# Reading the interface between a minibinder and an EndoU domain protein

The surface this binder covers spans a helix, several strands and the loops around them, with hydrophobic and aromatic side chains lying among charged ones. It belongs to an EndoU domain-containing protein from Pseudomonadota.

Target sequence: MGHEGKARIGKITNAPNQHGVYTAKVEVFDKSSGTWVAKGRDSSFFPDSWNRQKVMSEIRGAYNNGTVSSDGKWSGISPSGVKIEGWLDKTGNINTAYPIHE

The starting design is a minibinder of 73 residues in four helices.

Starting sequence: QDELFLLLEKFSRESVQLYLILFENFMDENADRIPDGLDMDLASEWSKAWMETEGDAVKTKERAQAFLDEELQ

Predicted complex (target, then binder):
Amino acid sequence: MGHEGKARIGKITNAPNQHGVYTAKVEVFDKSSGTWVAKGRDSSFFPDSWNRQKVMSEIRGAYNNGTVSSDGKWSGISPSGVKIEGWLDKTGNINTAYPIHE
Amino acid sequence: QDELFLLLEKFSRESVQLYLILFENFMDENADRIPDGLDMDLASEWSKAWMETEGDAVKTKERAQAFLDEELQ
């Protein structure tokens, strides 16, 4: 089985909203059982219509218009109107970002 | 240099989204054990592991778990 170290998008749990943001379960291949196992809570995904460059520009726009809390959590509204949140690293660079399904 | 944007330059969009989701899952699983101020160190370790393992979810989690366990000793 060529699934070692693999993860995949599983069941969609909320359909894409007006912006195209949706939620789904993420599954990770469990080598010991030989099965895909759902991990964590439902996760939100950037719209599938956004290519790599669009995702980057929307995150950057949200961050530039957003705020940062003292613990390094940032949030903002992207140019398309999508609420995006994430974490900074210790040097103040953007390390994570995820859309909020509203 | 923003690590997330380096990942987006190097990996597929889907890989980066999985990276993000699996990191949040890891943080949720360990929320009760993470000392104040370690969140950003874990974020940095996660991105480093993802890059070095070429997007291997299992190896990335193993490295992040080992890092956390070492910090808690």

Binder helix 1 lies against the target's Met56, Ile59 and Ile94. Helix 2 crosses the target's strands near Phe45 and Thr96, helix 3 meets its Trp87 and Lys90, and helix 4 reaches its Gly5.

Every structure and outcome here comes from a prediction model, and none has been confirmed by experiment. Each variant carries substitutions in the binder and is compared with the template, the best design so far.

## F5N and Y19L

Q: What happens when aromatic residues in helices 1 and 2 become asparagine and leucine?

A: The model finds binding about as likely, so the template stays. Phe5 rests against the target's Met56, Ile59, Arg60 and Ile94, while Asn5 keeps only Met56. Leu19 loses the tyrosine's hydrogen bonds to target Asn95. The contacts do not explain why these losses are tolerated.

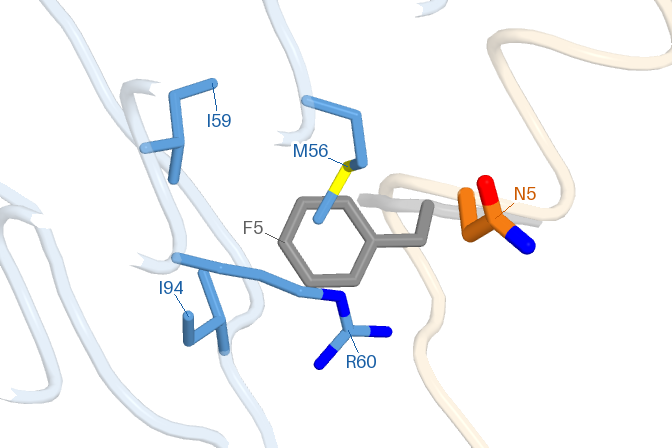
F5N, with the old side chain in gray, the new one in orange, and target Met56, Ile59, Arg60 and Ile94 in blue. Each close-up shows one of several predicted models, with close polar atoms joined by dashes; the text follows the consensus of the predictions, so the two can differ.

## E3Q

Q: Does removing a charge at the start of helix 1 matter?

A: The predicted chance of binding hardly moves, and the template is unchanged. Glu3 and Gln3 both form a backbone hydrogen bond with target Ile94, which requires no side-chain charge.

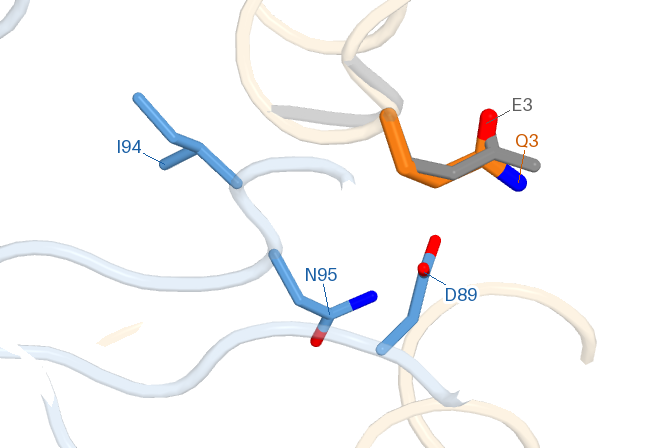
E3Q beside target Asp89, Ile94 and Asn95.

## D39K

Q: What does reversing a charge in helix 3 do?

A: By the model, this variant is much more likely to bind, and it becomes the template. Asp39 leans on target Trp87. The new lysine keeps that contact and adds a salt bridge to target Asp71, while binder Met27 also reaches the tryptophan. Removing an acid from beside another acid may be the benefit, so the bridge itself need not deserve the credit.

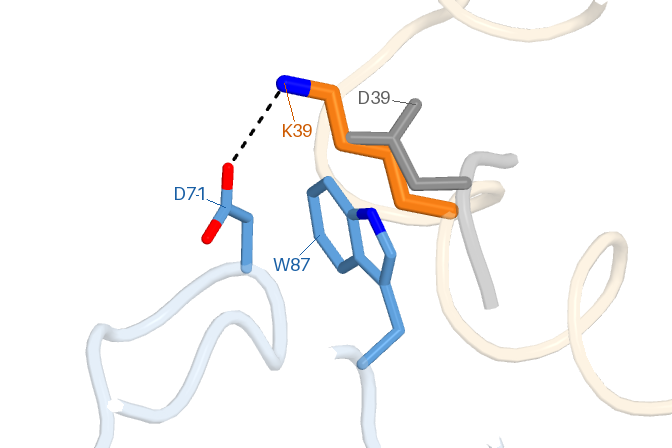
D39K with target Asp71 and Trp87.

## R13L

Q: How does leucine compare with arginine in helix 2?

A: Binding is less likely in the model, so Arg13 stays. The arginine hydrogen-bonds to the backbone of target Phe46, Pro47 and Trp50, whereas leucine lies against target Asn51 and Arg52. This loop probably suits a side chain that can donate hydrogen bonds to its carbonyls, which leucine cannot.

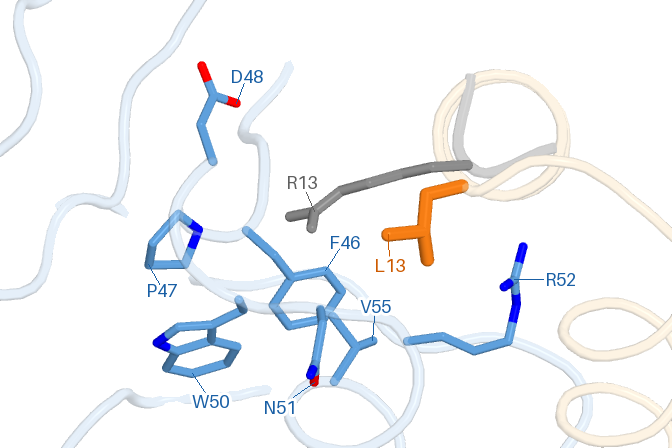
R13L near target Phe46, Pro47, Trp50, Asn51 and Arg52.

## K39R and S47H

Q: What if helix 3 takes an arginine and a histidine together?

A: The pair is predicted to be much less likely to bind and is dropped. Arg39 still touches target Trp87 but lacks the salt bridge to Asp71. His47 only grazes target Asn95, to which serine makes a hydrogen bond. Either loss could contribute.

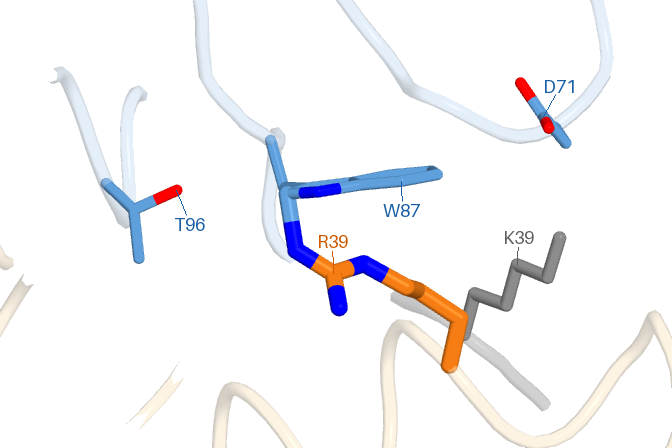
K39R with target Asp71, Trp87 and Thr96.

## E3W

Q: What does a large aromatic ring do at position 3?

A: It makes binding much less likely, by the model, and is not kept. Both glutamate and tryptophan merely brush target Asp89, Ile94 and Asn95. Next door, however, binder Leu4 loses touch with target Asn95 and Ala97, suggesting that the bulky ring disturbs how its neighbor sits.

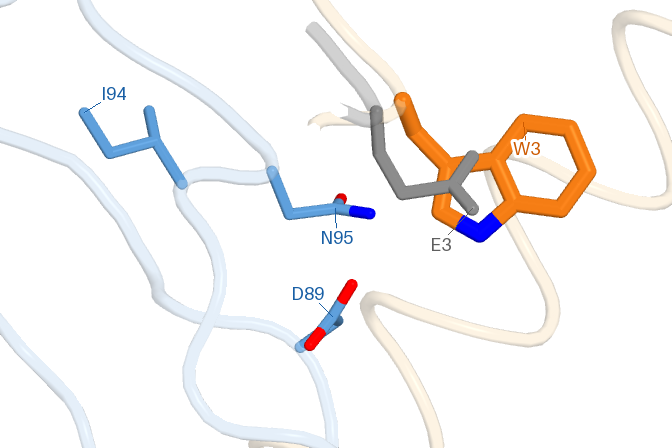
E3W beside target Asp89, Ile94 and Asn95.

## S44Q and V58N

Q: How do amide side chains fare in helices 3 and 4?

A: The model rates this variant much less likely to bind, and the template holds. Gln44 touches target Asp89 and Lys90 but loses serine's hydrogen bond to the Lys90 backbone. Binder Met40 loses its backbone bond there too. Asn58 stays against target Gly5 and adds a hydrogen bond to the backbone of target Phe29. A looser hold on the target's Lys90 loop may outweigh that gain, though neither substitution is tested alone.

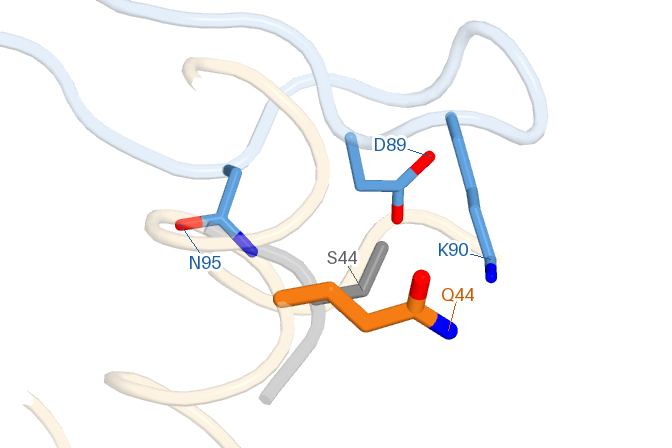
S44Q with target Asp89, Lys90 and Asn95.

## L4A and K39I

Q: What follows from alanine in helix 1 and isoleucine in helix 3?

A: Predicted binding becomes much less likely, so the pair is set aside. Leu4 nestles against target Ile59 and the stretch from Ile94 to Ala97, with a backbone hydrogen bond to Ile94. Ala4 scarcely reaches the target. Ile39 keeps target Trp87 but cannot form the salt bridge to Asp71. Vacating a hydrophobic site is a plausible cost, but this variant alone cannot separate the substitutions.

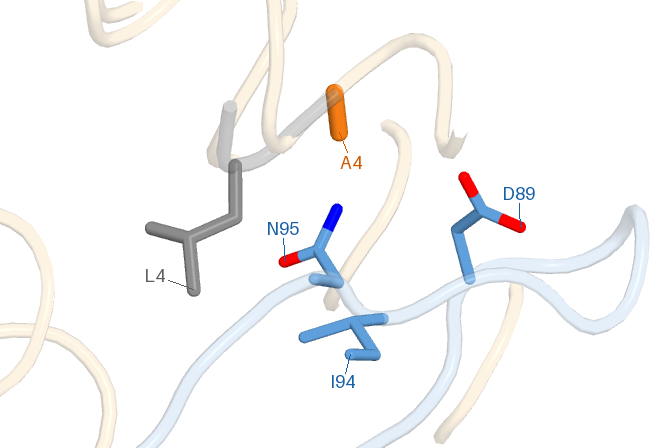
L4A, with the old binder laid onto the new pose, near target Asp89, Ile94 and Asn95.

## L8E

Q: What does an acid in helix 1 do next to target Arg52?

A: The variant is less likely to bind, by the model, and Leu8 remains. Glu8 preserves leucine's backbone hydrogen bond to target Arg52 and its contact with Met56, and adds a salt bridge to that arginine. Meanwhile, binder Leu4 slips away from target Asn95, Thr96 and Ala97. The new charge pair may come at the expense of packing nearby.

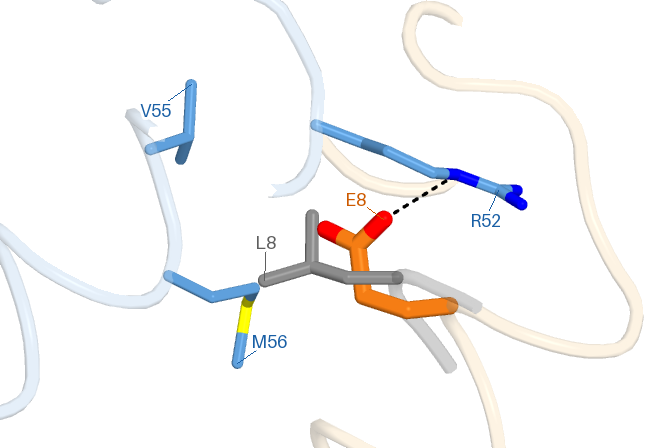
L8E with target Arg52, Val55 and Met56.

## R13L and S47Y

Q: How does leucine at position 13 fare alongside a tyrosine in helix 3?

A: The computed likelihood of binding falls, and neither is kept. Leu13 trades arginine's hydrogen bonds to the target backbone for contact with target Asn51, Arg52 and Val55. Tyr47 loses serine's bond to target Asn95. R13L is unfavorable on its own, so the tyrosine's share is unclear.

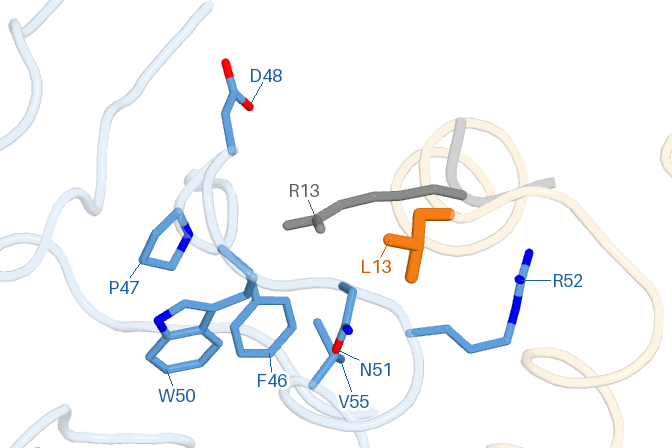
R13L among target Phe46, Pro47, Trp50, Asn51, Arg52 and Val55.

## E24N and K39R

Q: What happens with asparagine in helix 2 and arginine at position 39?

A: This combination is modelled as less likely to bind, leaving the template in place. Glu24 forms a salt bridge with target Arg41 and hydrogen bonds with target Trp87 and Tyr98. The shorter, neutral Asn24 finds no lasting partner. Arg39 retains both target Trp87 and the bridge to Asp71, which points toward the lost glutamate without proving it responsible.

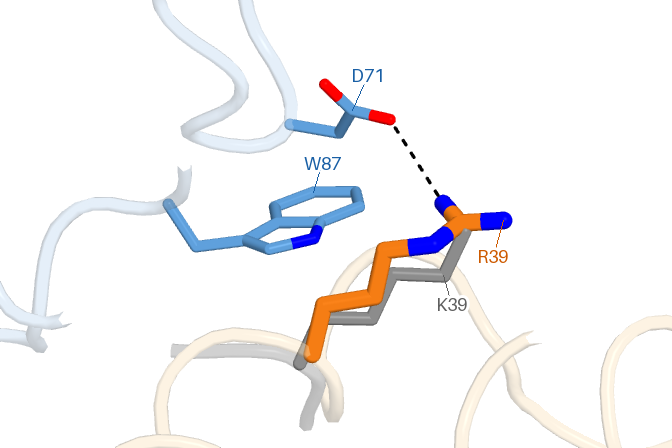
K39R beside target Asp71 and Trp87.

## A43Y

Q: What comes of enlarging an alanine in helix 3?

A: The model makes the tyrosine variant less likely to bind, so Ala43 stays. Alanine sits against target Asn95 and hydrogen-bonds to it through the binder backbone. Tyrosine also bonds to that asparagine, but binder Leu4 loses its hold on target Ile94, and binder Tyr19 loses its bond to the Asn95 backbone. The ring may crowd a site that several binder residues share.

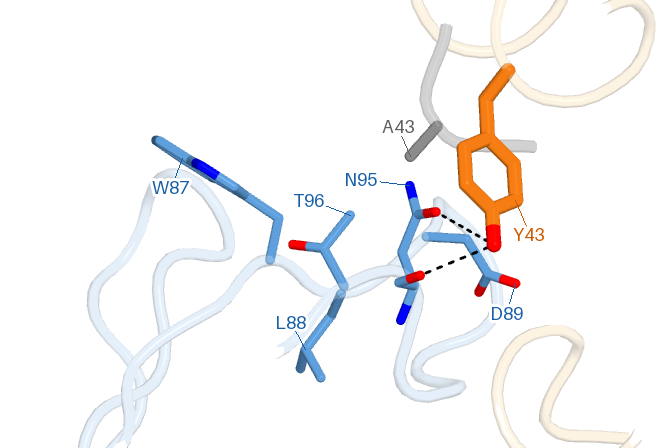
A43Y with target Trp87, Leu88, Asp89, Asn95 and Thr96.

## M40L

Q: How does one hydrophobic residue compare with another in helix 3?

A: With leucine, predicted binding is much less likely, and methionine is retained. Met40 spans target Asp71, Gly72, Leu88, Asp89 and Lys90, with a backbone hydrogen bond to the last. Leu40 touches only Asp89 and Lys90 of that group and loses the bond. Methionine's long, flexible chain seems to reach where branched leucine cannot.

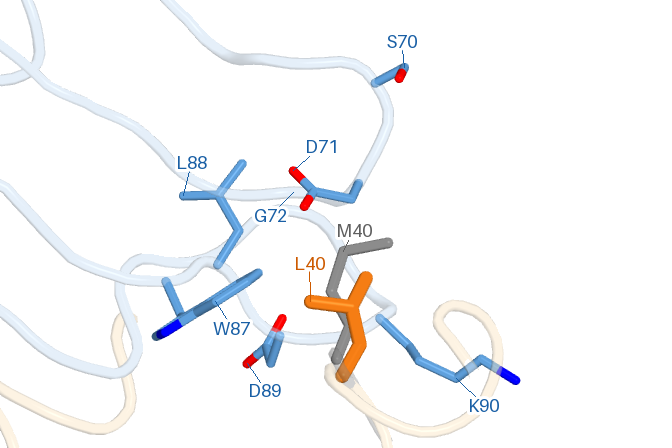
M40L among target Asp71, Gly72, Leu88, Asp89 and Lys90.

## K39I

Q: What does isoleucine at position 39 do by itself?

A: The variant is about equally likely to bind, by the model, and the template keeps its lysine. Ile39 maintains contact with target Trp87 without a salt bridge to Asp71. The bridge therefore looks dispensable, and D39K probably helps mainly by removing aspartate. This also implicates L4A in the large drop seen when it accompanies K39I.

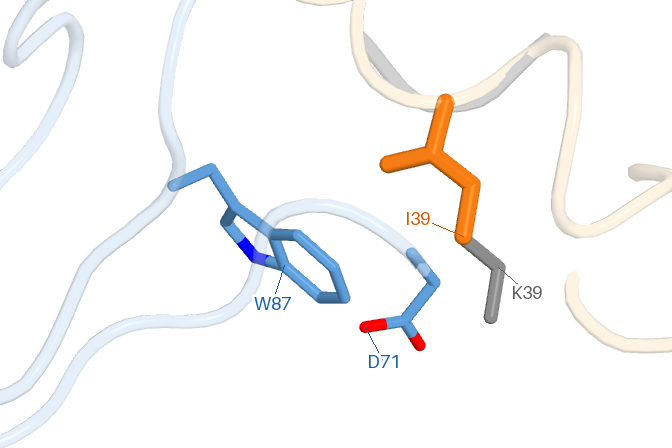
K39I with target Asp71 and Trp87.

## E3P and I21A

Q: What if helix 1 begins with proline and helix 2 takes an alanine?

A: Together they make binding much more likely in the model, and both enter the template. Where Glu3 only skims the surface, Pro3 settles against target Asn93 and Asn95. Ile21 touches target Val26, Ser43 and Phe45, while Ala21 keeps only Phe45. Nearby, binder Gln17 gains a hydrogen bond to the backbone of target Phe46. Proline often suits the start of a helix, and alanine may let helix 2 settle differently, but the credit cannot be divided.

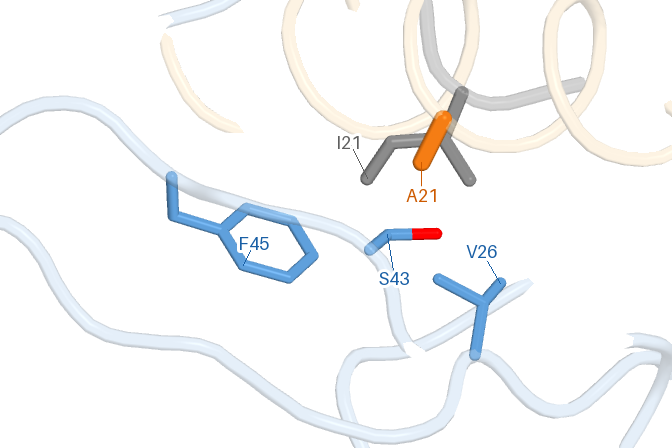
I21A beside target Val26, Ser43 and Phe45.

## L20T

Q: How does a smaller, polar residue fare in the middle of helix 2?

A: The model judges it more likely to bind, and L20T is carried forward. Leu20 lies against target Thr96 and Ala97. Threonine keeps both and adds target Tyr98, while binder Glu14 and Leu18 gain contact with target Ile9. A compact side chain may help the helix fit along these strands.

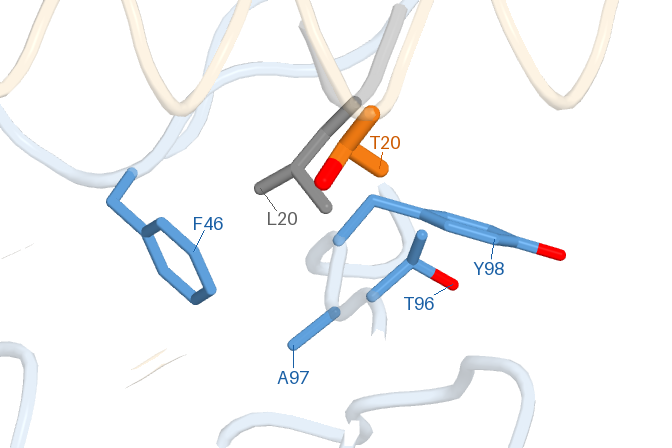
L20T with target Phe46, Thr96, Ala97 and Tyr98.

## A57S

Q: Does adding a hydroxyl in helix 4 matter?

A: Predicted binding is about as likely as before, so Ala57 remains. Serine keeps the backbone hydrogen bond with target Gly5 and adds a side-chain bond to it, but loses alanine's contact with target Val28. The exchange may roughly balance.

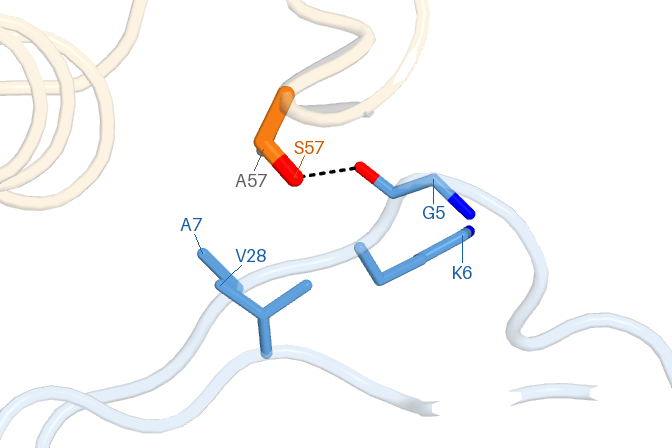
A57S near target Gly5, Lys6, Ala7 and Val28.

## F5I

Q: What happens when the ring at position 5 gives way to a branched chain?

A: The model sees little change in the chance of binding, and Phe5 stays. Isoleucine retains target Met56 and Arg60 but gives up Ile59 and Ile94. As in the variant containing F5N, the ring's wider reach appears optional.

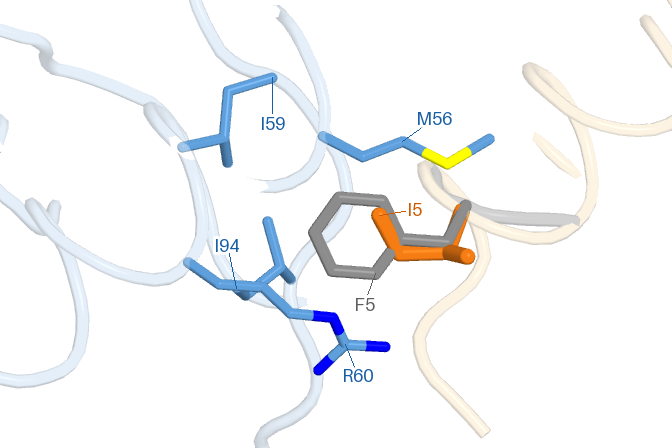
F5I with target Met56, Ile59, Arg60 and Ile94.

## F23Y

Q: What does a hydroxyl do on this ring in helix 2?

A: It leaves the modelled likelihood of binding essentially level, and the template keeps Phe23. Both rings rest against target Trp87 and Thr96, and the hydroxyl finds no hydrogen-bond partner on the target.

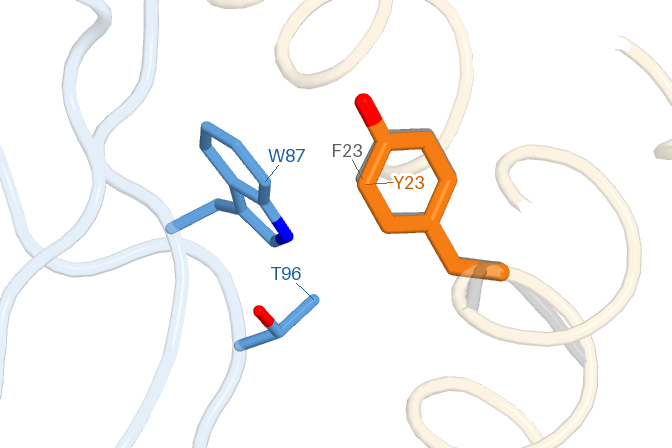
F23Y beside target Trp87 and Thr96.

## The design with E3P, L20T, I21A and D39K

The best design in the series carries these four substitutions. By the model, it is much more likely to bind than the starting design, and its interface is predicted with confidence.

Final sequence: QDPLFLLLEKFSRESVQLYTALFENFMDENADRIPDGLKMDLASEWSKAWMETEGDAVKTKERAQAFLDEELQ

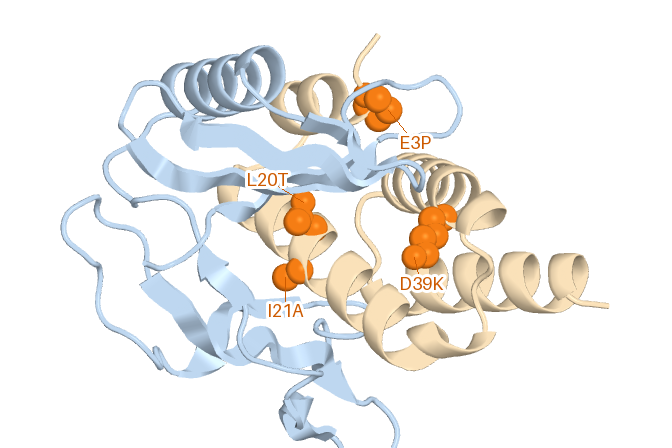
The whole final complex, with the target in pale blue, the binder in pale orange and side chains that differ from the start as orange spheres.

## What this target wants from a binder

The predictions favor hydrophobic side chains with enough reach at two binder positions: leucine at 4, against target Ile59 and Ile94 through Ala97, and methionine at 40, between target Asp71 and Lys90. They also favor arginine at 13, donating hydrogen bonds to the target backbone around Pro47. The binder's Glu24, Ser44 and Ser47 make polar contacts that look worth preserving, although that evidence comes only from paired substitutions.

Along the target's strands, the model prefers compact threonine to leucine at binder position 20, and it favors alanine at 21 together with proline at 3. At binder position 39, lysine and isoleucine serve about equally, while aspartate is best avoided beside target Asp71. Positions 5, 19, 23 and 57 tolerate the replacements tried.

The predictions argue against bulky rings at binder positions 3 and 43 and against glutamate at 8. Each of these costs binder Leu4 some of its contacts, so a new interaction is best judged together with what it displaces.